# Substitutions in a minibinder against NadR

The target is the transcription repressor NadR from Lactobacillales.

Target sequence: MKATQRRDLLIQTLNQATTPLKATSLAKEFGVSRQIIVGDVAILRASHYDIIATNQGYLLADKATSVDDSRFRGKIVCQHLADQAIEELTIIVNHGGFVENVEVDHPYYGLIKASLQIKQVGDIQDFHAAMDKSAGTMLSSLTNGIHLHTITTSDEATFVAIKADLKAAGILLDEGI

Starting minibinder sequence: SDDDDLEYILFHLRFGAMRAIKDGDDDEAFEEAIREFEKMPDNPEAQEAIRQLRRRREEARRS

Predicted complex (target, then binder):
Amino acid sequence: MKATQRRDLLIQTLNQATTPLKATSLAKEFGVSRQIIVGDVAILRASHYDIIATNQGYLLADKATSVDDSRFRGKIVCQHLADQAIEELTIIVNHGGFVENVEVDHPYYGLIKASLQIKQVGDIQDFHAAMDKSAGTMLSSLTNGIHLHTITTSDEATFVAIKADLKAAGILLDEGI
Amino acid sequence: SDDDDLEYILFHLRFGAMRAIKDGDDDEAFEEAIREFEKMPDNPEAQEAIRQLRRRREEARRS
């Protein structure tokens, strides 16, 4: 494949994409090295294609308004007993928050991060059923109830509102810094 | 004890890894979940969990 043909196909691929595409994925698709893709993008940008480089890959600038760039991602520090886990998750989900994980700092095993992927009430119910059926113990019980969540919200104002509701419920450990 | 805590840790890591498989083609989320088990190279249950999770992911990708 000639380099000009490859760059035309690369633009066509980016134009069809609604999410960023990684250089390694494009290299695999076109059967070339990652360095060749990086060079192609540089040449296309010099040819006035407005390609944005993000930590998630490349996209055309006119697609950036359809990417979740406006979403906010932050960490919260919580402390509670196991019987408050459903309340915590419900507060977050009711604001449209997405709970990606839970992290605890175990005194022997160090930092442990378990994925949760909780975005709706059904996910909370699945989590609760799993806890009742098998282990019965929250991961944070190993660390005196102290744990972290990474959450994603529609904007920073929503993240702040979630923290305020968790604080009012006595769940948030971070009392205004 | 450490052995008792490890049982709960492994349960939660398996639950999280299965959730990452359910979400589909996010290879990075799955490999991140596997890396938590790889922190325990001498634990036979953790190493068996890696094998089982990789098998289940492959089966899900073929469906």

All structures and effects on binding described here come from computation, and none was measured in an experiment.

1. With Phe11Ile + Leu13Ala, computed binding goes down. Both positions lie in the binder's first helix. Phe11 rests against the target's Ala130, Met131 and Ser134, whereas isoleucine reaches only Met131, and alanine at 13 only grazes the target's Ala114, which leucine packed against. The binder also shifts. Reduced nonpolar contact is a plausible cause, though the two substitutions cannot be separated. The starting sequence remains the working design.

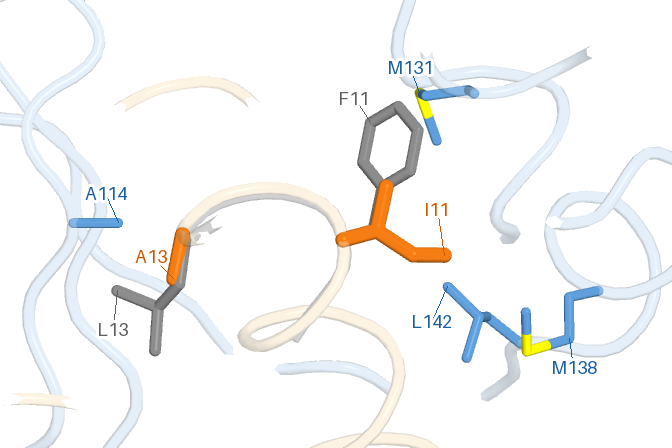
Phe11Ile + Leu13Ala in overlay, with old side chains gray, new ones orange, and the target's Ala114, Met131, Met138 and Leu142 blue. The close-ups each come from a single predicted structure, whose polar contacts are dashed; the text follows the consensus of the predictions, so the two can differ.

2. Phe11Asp + Arg19Glu is predicted to weaken binding greatly. In the working design, Arg19 of the first helix forms a salt bridge with the target's Asp123 and hydrogen bonds to the backbone of Leu116 and Gln117. The mutant cannot be placed reliably on the target. It would probably bring one carboxylate up to Asp123 and another onto the largely nonpolar surface that Phe11 covered.

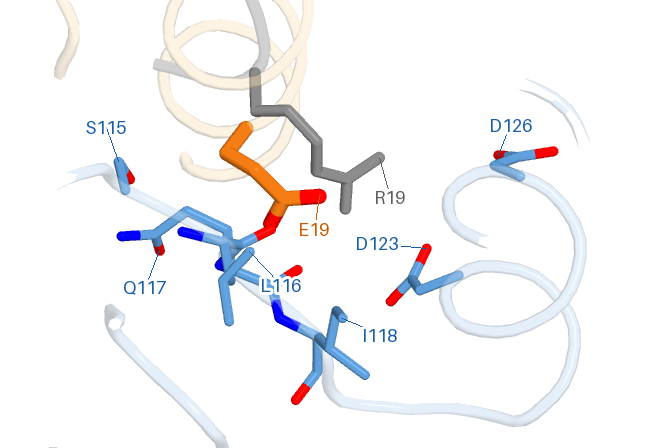
Arg19Glu overlaid near the target's Leu116, Gln117, Asp123 and Asp126.

3. Asp5Trp + Lys39Trp lowers computed binding. The binder's Asp5 hydrogen bonds to the target's His106, while Lys39, in the second helix, bonds to the backbone of the target's Leu111. Bulky indole rings may be unable to reproduce these polar contacts, but the mutant's position is too uncertain to tell.

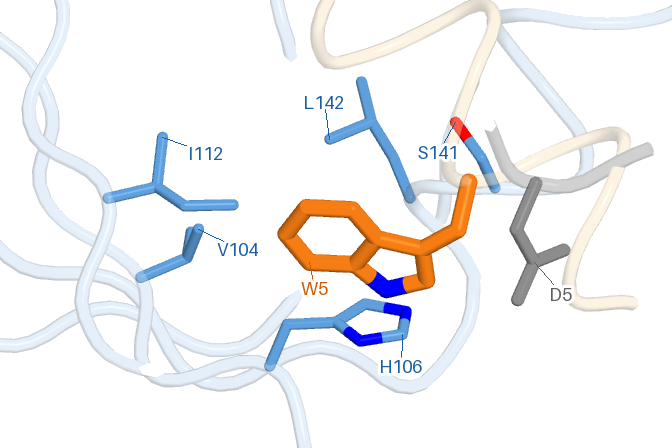
Asp5Trp beside the target's Val104, His106, Ile112 and Leu142.

4. For Phe15Pro + Asp23Gln, computed binding falls steeply, and no dependable arrangement of the complex emerges. The binder's Phe15 lies against the target's Phe127 and Ala130, whereas Asp23 has no lasting contact. Proline is the likelier culprit, since it removes the aromatic ring and, lacking an amide hydrogen, breaks the backbone hydrogen bonding in the middle of the first helix.

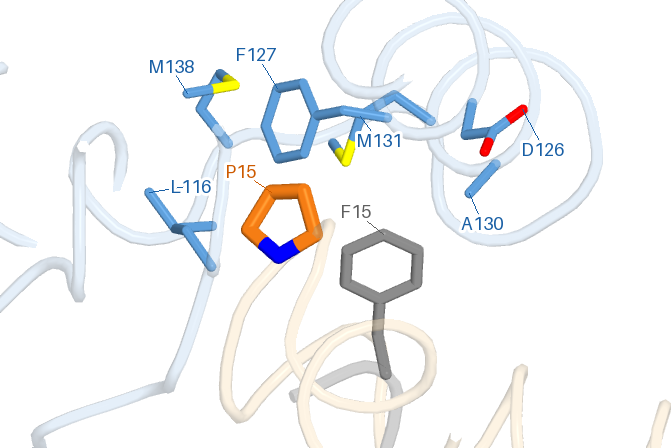
Phe15Pro overlaid near the target's Leu116, Phe127, Ala130 and Met131.

5. Arg19Glu alone sends computed binding sharply down, again without a reliable placement. This substitution is therefore enough to produce a loss of the kind seen in mutant 2. Glutamate cannot donate arginine's hydrogen bonds to the target backbone, and it is probably repelled by the target's Asp123 and nearby Asp126.

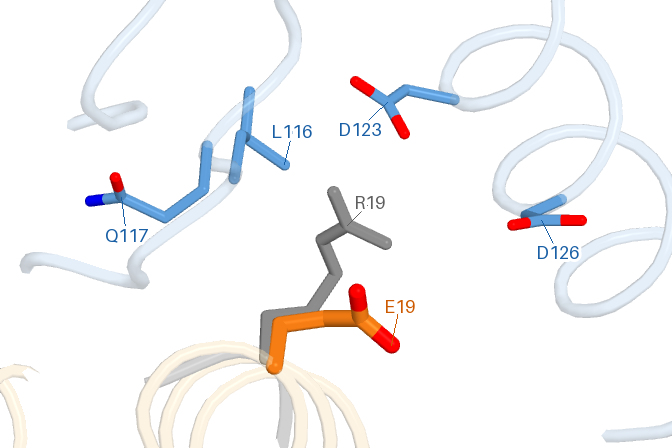
Arg19Glu overlaid among the target's Leu116, Gln117, Asp123 and Asp126.

6. Arg19Ile is predicted to weaken binding severely. The complex is again poorly defined, although no negative charge has been added, so repulsion cannot be the whole explanation at this position. A short, branched hydrocarbon offers neither the salt bridge nor the hydrogen bonds, and may be a poor neighbor for the target's aspartates.

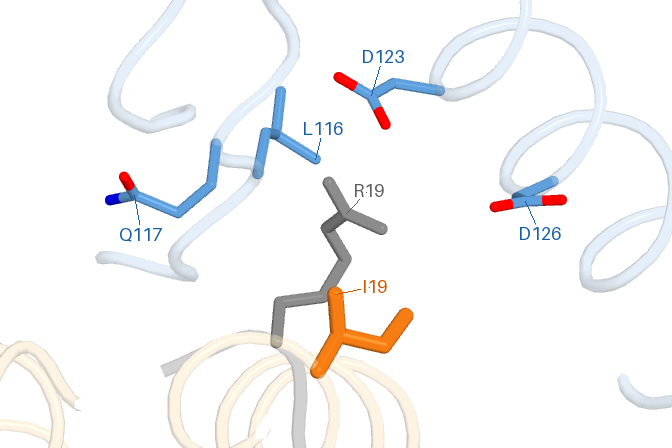
Arg19Ile overlaid beside the target's Leu116, Gln117, Asp123 and Asp126.

7. Computed binding drops with Leu6Phe + Leu13Val. These binder leucines pack against the target's Tyr109 and Ala114, respectively. Both replacements are still nonpolar, which suggests that shape matters: phenylalanine is bulkier, and valine is shorter and less suited to a helix. With no trustworthy model of the mutant complex, neither can be singled out.

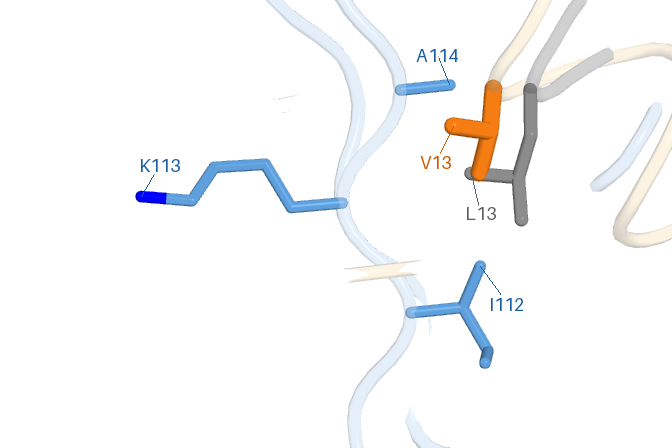
Leu13Val overlaid next to the target's Ile112, Lys113 and Ala114.

8. Glu36Leu + Lys39Gly is predicted to weaken binding. From the binder's second helix, Glu36 and Lys39 hydrogen bond to the backbone of the target's Lys113 and Leu111, respectively. Leucine merely brushes Lys113, glycine makes no lasting contact, and the binder shifts. The exposed backbone of this target strand appears to favor polar side chains long enough to reach it.

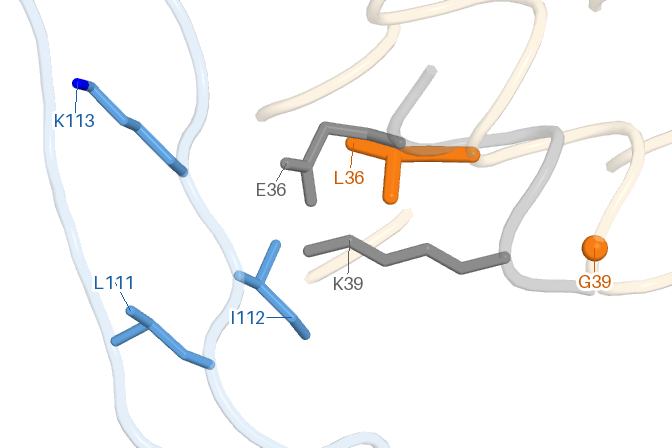
Glu36Leu + Lys39Gly alongside the target's Leu111, Ile112 and Lys113.

9. With Ile9Lys, computed binding goes far down. Ile9, in the binder's first helix, sits among the target's Tyr109, Ile112 and Leu142. The mutant finds no well-defined position, probably because a charged amine would have to give up its surrounding water to enter this hydrophobic site.

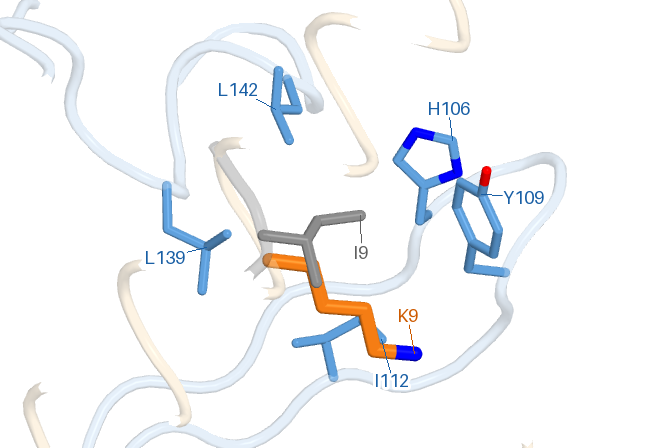
Ile9Lys overlaid among the target's His106, Tyr109, Ile112, Leu139 and Leu142.

10. Arg19Trp + Asp23Met leaves computed binding about the same. Neither new side chain holds a contact with the target, so the salt bridge at position 19 is gone. The binder shifts, however, and its Asp2, Asp5 and Leu6 gain packing against the target's Pro107, Val104 and His106, while earlier hydrogen bonds from Asp2 and Asp5 disappear. The new fit may compensate, although the contacts do not explain why this pair is tolerated when Arg19Ile is not. The working design is unchanged.

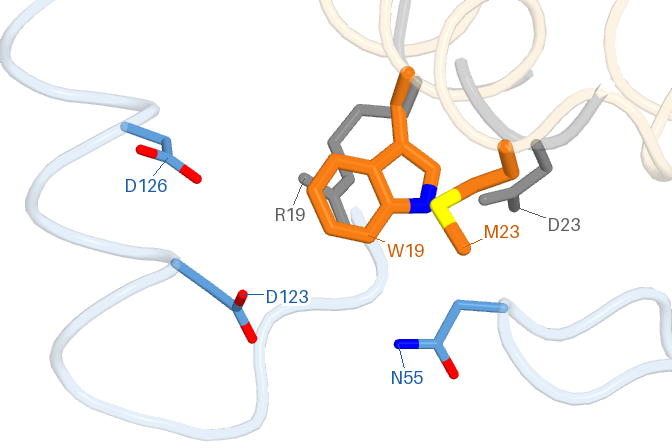
Arg19Trp + Asp23Met in overlay, with the target's Asn55, Asp123 and Asp126.

11. Tyr8Trp is predicted to strengthen binding greatly. Tyrosine at this first-helix position lies against the target's Thr137, whereas tryptophan packs against His80, Ala82 and Leu142. The binder moves, bringing its Ile9 onto the target's Val102 and its Leu6 onto His106. The larger ring probably supports a better hydrophobic fit for the helix as a whole. Hydrogen bonds from the binder's Asp2 to Tyr109 and Asp5 to His106 are lost, as in mutants 1, 8 and 10, so their loss says little about the outcome. This mutant becomes the working design.

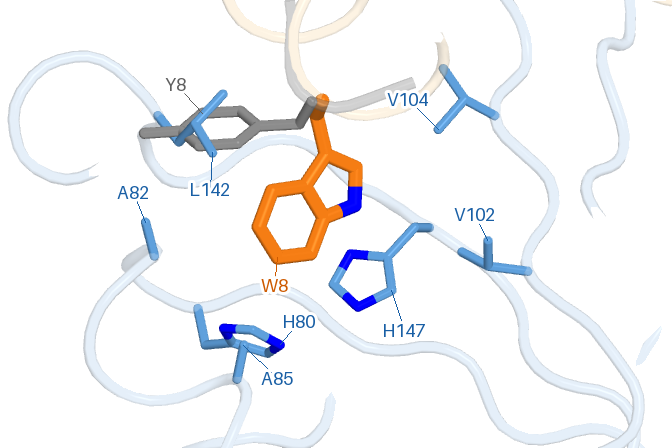
Tyr8Trp in overlay, with the target's His80, Ala82, Val102, Val104, Leu142 and His147.

12. Asp4Pro + Arg19Lys raises computed binding. The binder's Asp4 lay against the target's Ser141 and Thr143, while proline packs on Leu142. Proline is generally well tolerated at the start of a helix, unlike at position 15. In the working design, Arg19 pairs with the target's Asp123 and Asp126. Lysine gives up the backbone hydrogen bonds but keeps the Asp123 salt bridge, and the binder's Lys22 takes over Asp126. The binder's Asp3 also gains a hydrogen bond to the target's His106. Either substitution could account for the gain, and both join Trp8 in the working design.

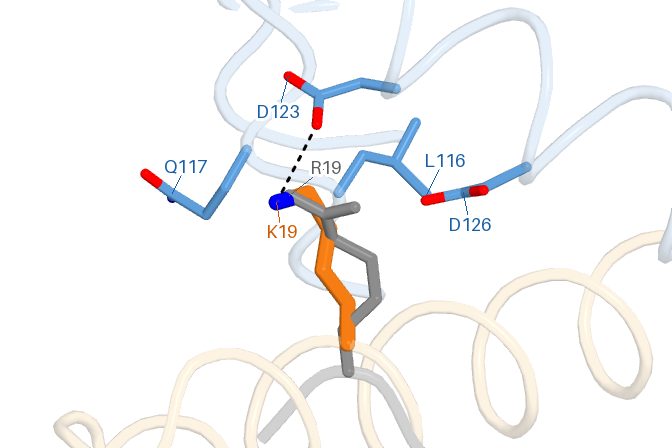
Arg19Lys facing the target's Leu116, Gln117, Asp123 and Asp126.

13. Computed binding is essentially unchanged by His12Leu + Ala29Gln. Leucine packs against the same target residues as histidine, namely Val102, Leu116 and Phe127, suggesting that position 12 mainly fills space. Gln29, in the second helix, adds a hydrogen bond to the backbone of the target's Ser115, where alanine made no contact. Meanwhile the binder's Trp8, which in the working design now rests on the target's His147, trades that partner for Phe127 and Met131. These changes may offset one another, and the pair is not kept.

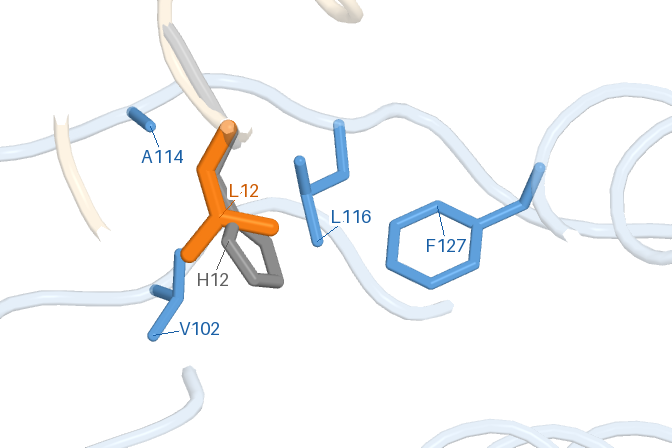
His12Leu among the target's Val102, Ala114, Leu116 and Phe127.

14. Leu6Ala + Trp8Arg is predicted to weaken binding markedly. Alanine still touches the target's Tyr109 but no longer reaches His106. Arginine leaves the target's His147 for Thr137 and Leu142, and hydrogen bonds to Ser141. As the binder shifts, its Ile9 loses the target's Val104 and its Phe11 loses Phe127. The new polar contacts apparently cannot replace this nonpolar packing.

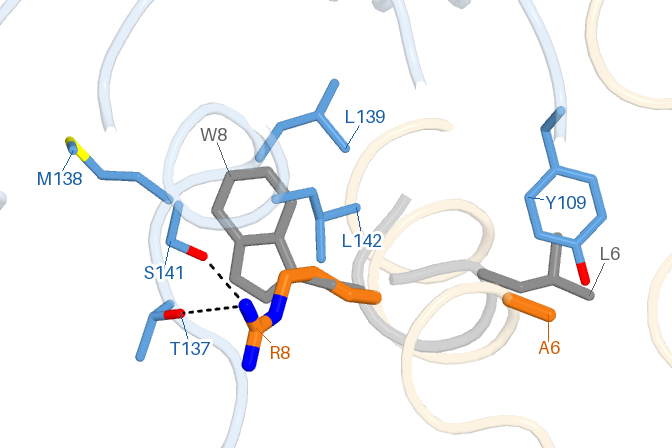
Leu6Ala + Trp8Arg in overlay, with the target's Tyr109, Thr137, Ser141 and Leu142.

15. With Leu6Asn + Phe11Val, computed binding declines. Asparagine exchanges leucine's packing on the target's His106 and Tyr109 for a hydrogen bond to His106, and the binder's Asp3 loses its own bond to that residue. Valine reaches the target's Met131 and Met138, whereas Phe11 spanned Phe127, Ala130, Met131 and Ser134. Lost packing at either position could be responsible.

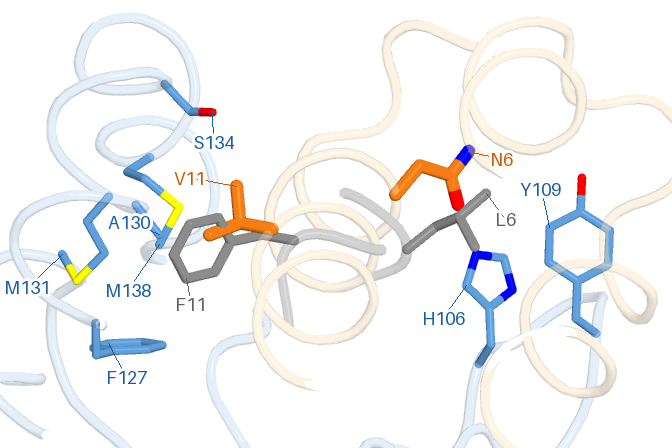
Leu6Asn + Phe11Val with the target's His106, Tyr109, Phe127, Met131 and Met138.

16. Ile9Arg brings a large fall in computed binding. Isoleucine now sits against the target's Val102, Val104 and Ile112. Arginine keeps the last two but exchanges Val102 for His147, and the binder's Trp8 moves from His147 to Met131. Together with Ile9Lys, this suggests that the site disfavors a long, positively charged side chain, even when its hydrocarbon portion can pack.

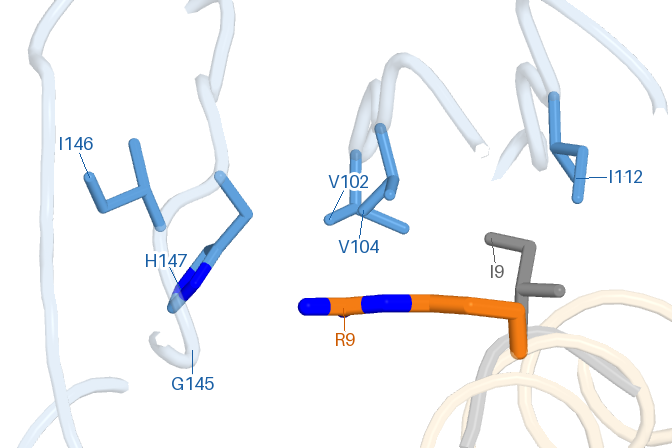
Ile9Arg in overlay, with the target's Val102, Val104, Ile112 and His147.

17. Glu7Leu + Phe11Ala has little net effect on computed binding. The binder's Glu7 only skims the target's Met138, and leucine makes no lasting contact. Alanine retains just Met131 of phenylalanine's partners, while a shift brings the binder's Asp5 onto the target's Thr143 and Ile9 onto His106. The ring at position 11 is thus dispensable in this combination, so the losses in mutants 1 and 15 may owe more to the accompanying substitutions, or to the poor helix propensity of isoleucine and valine. The working design stays as it is.

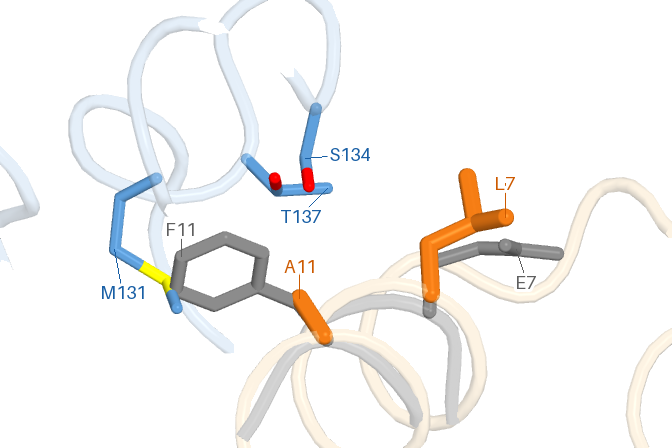
Glu7Leu + Phe11Ala in overlay, with the target's Met131, Ser134 and Thr137.

18. Asp3Thr + Gly16His is predicted to weaken binding substantially. Threonine, in the binder's N-terminal loop, loses aspartate's hydrogen bond to the target's His106. Gly16 hardly meets the target's Ser115, whereas histidine packs against it and bonds to its backbone. Yet the binder's Trp8, Phe15 and Lys19 lose packing on the target's His147, Ile118 and Asp123, respectively. Histidine may crowd the helix where it runs close to the target, though the lost Asp3 bond could also contribute.

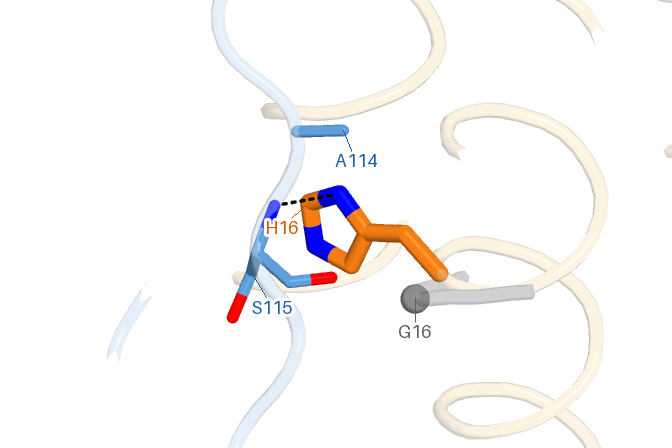
Gly16His next to the target's Ala114 and Ser115.

19. Computed binding goes down sharply with Trp8Asn. Asparagine abandons the target's His147, lies against Thr137 and Leu142, and hydrogen bonds to Ser141 and the backbone of Met138. The binder shifts, its Leu6 losing the target's His106 and its Ile9 losing Val104. Tyrosine, arginine and asparagine at position 8 all settle near Thr137, and all give much weaker predicted binding than tryptophan. This single substitution supports the inference that the indole holds the helix in a more favorable position.

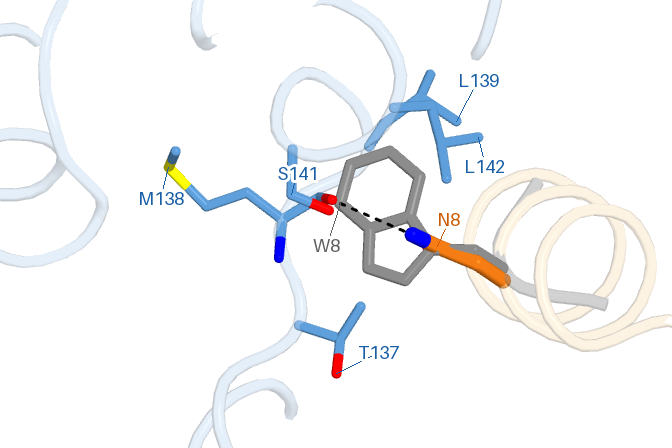
Trp8Asn in overlay, with the target's Thr137, Met138, Leu139, Ser141 and Leu142.

The best design overall is mutant 12, which carries Asp4Pro + Tyr8Trp + Arg19Lys. Its interface is modelled with confidence, and its predicted binding is far stronger than that of the starting design.

Final sequence: SDDPDLEWILFHLRFGAMKAIKDGDDDEAFEEAIREFEKMPDNPEAQEAIRQLRRRREEARRS

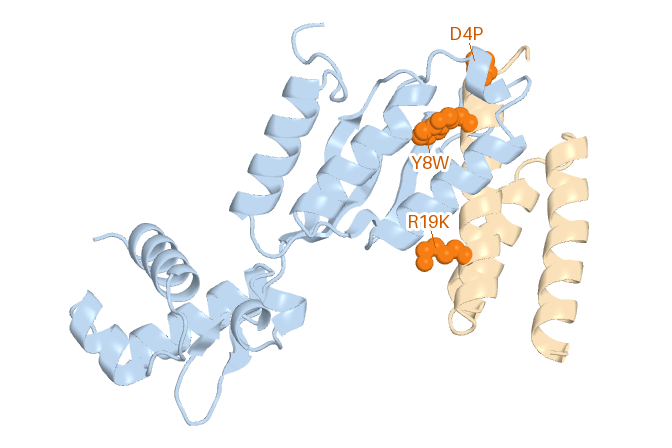
The final complex, with the target pale blue, the binder pale orange, and the side chains of Asp4Pro + Tyr8Trp + Arg19Lys as orange spheres.

The predictions favor a binder whose first helix presents a largely nonpolar face to NadR. The clearest preferences are tryptophan at position 8, by the target's His147, and an uncharged, hydrophobic residue such as isoleucine at 9, against Val102, Val104 and Ile112. Leucines at 6 and 13 and phenylalanine at 15 extend this face, though they were changed only in pairs. Positions 11 and 12 look more tolerant, accepting alanine and leucine, respectively, in the combinations tried.

Around this core, the predictions favor a positive side chain at binder position 19 for the target's Asp123, supported by Lys22 at Asp126, although a shifted mutant with Trp19 manages without that charge. They also favor keeping the binder's Glu36 and Lys39 to hydrogen bond with the target strand at Lys113 and Leu111. Proline suits the start of the helix, at least alongside Lys19.

The predictions argue against arginine or asparagine at binder position 8, positive charge at 9, and glutamate or isoleucine at 19, and less conclusively against proline at 15 and bulk at 16. In these models, an added hydrogen bond does not make up for disturbed packing along the helix.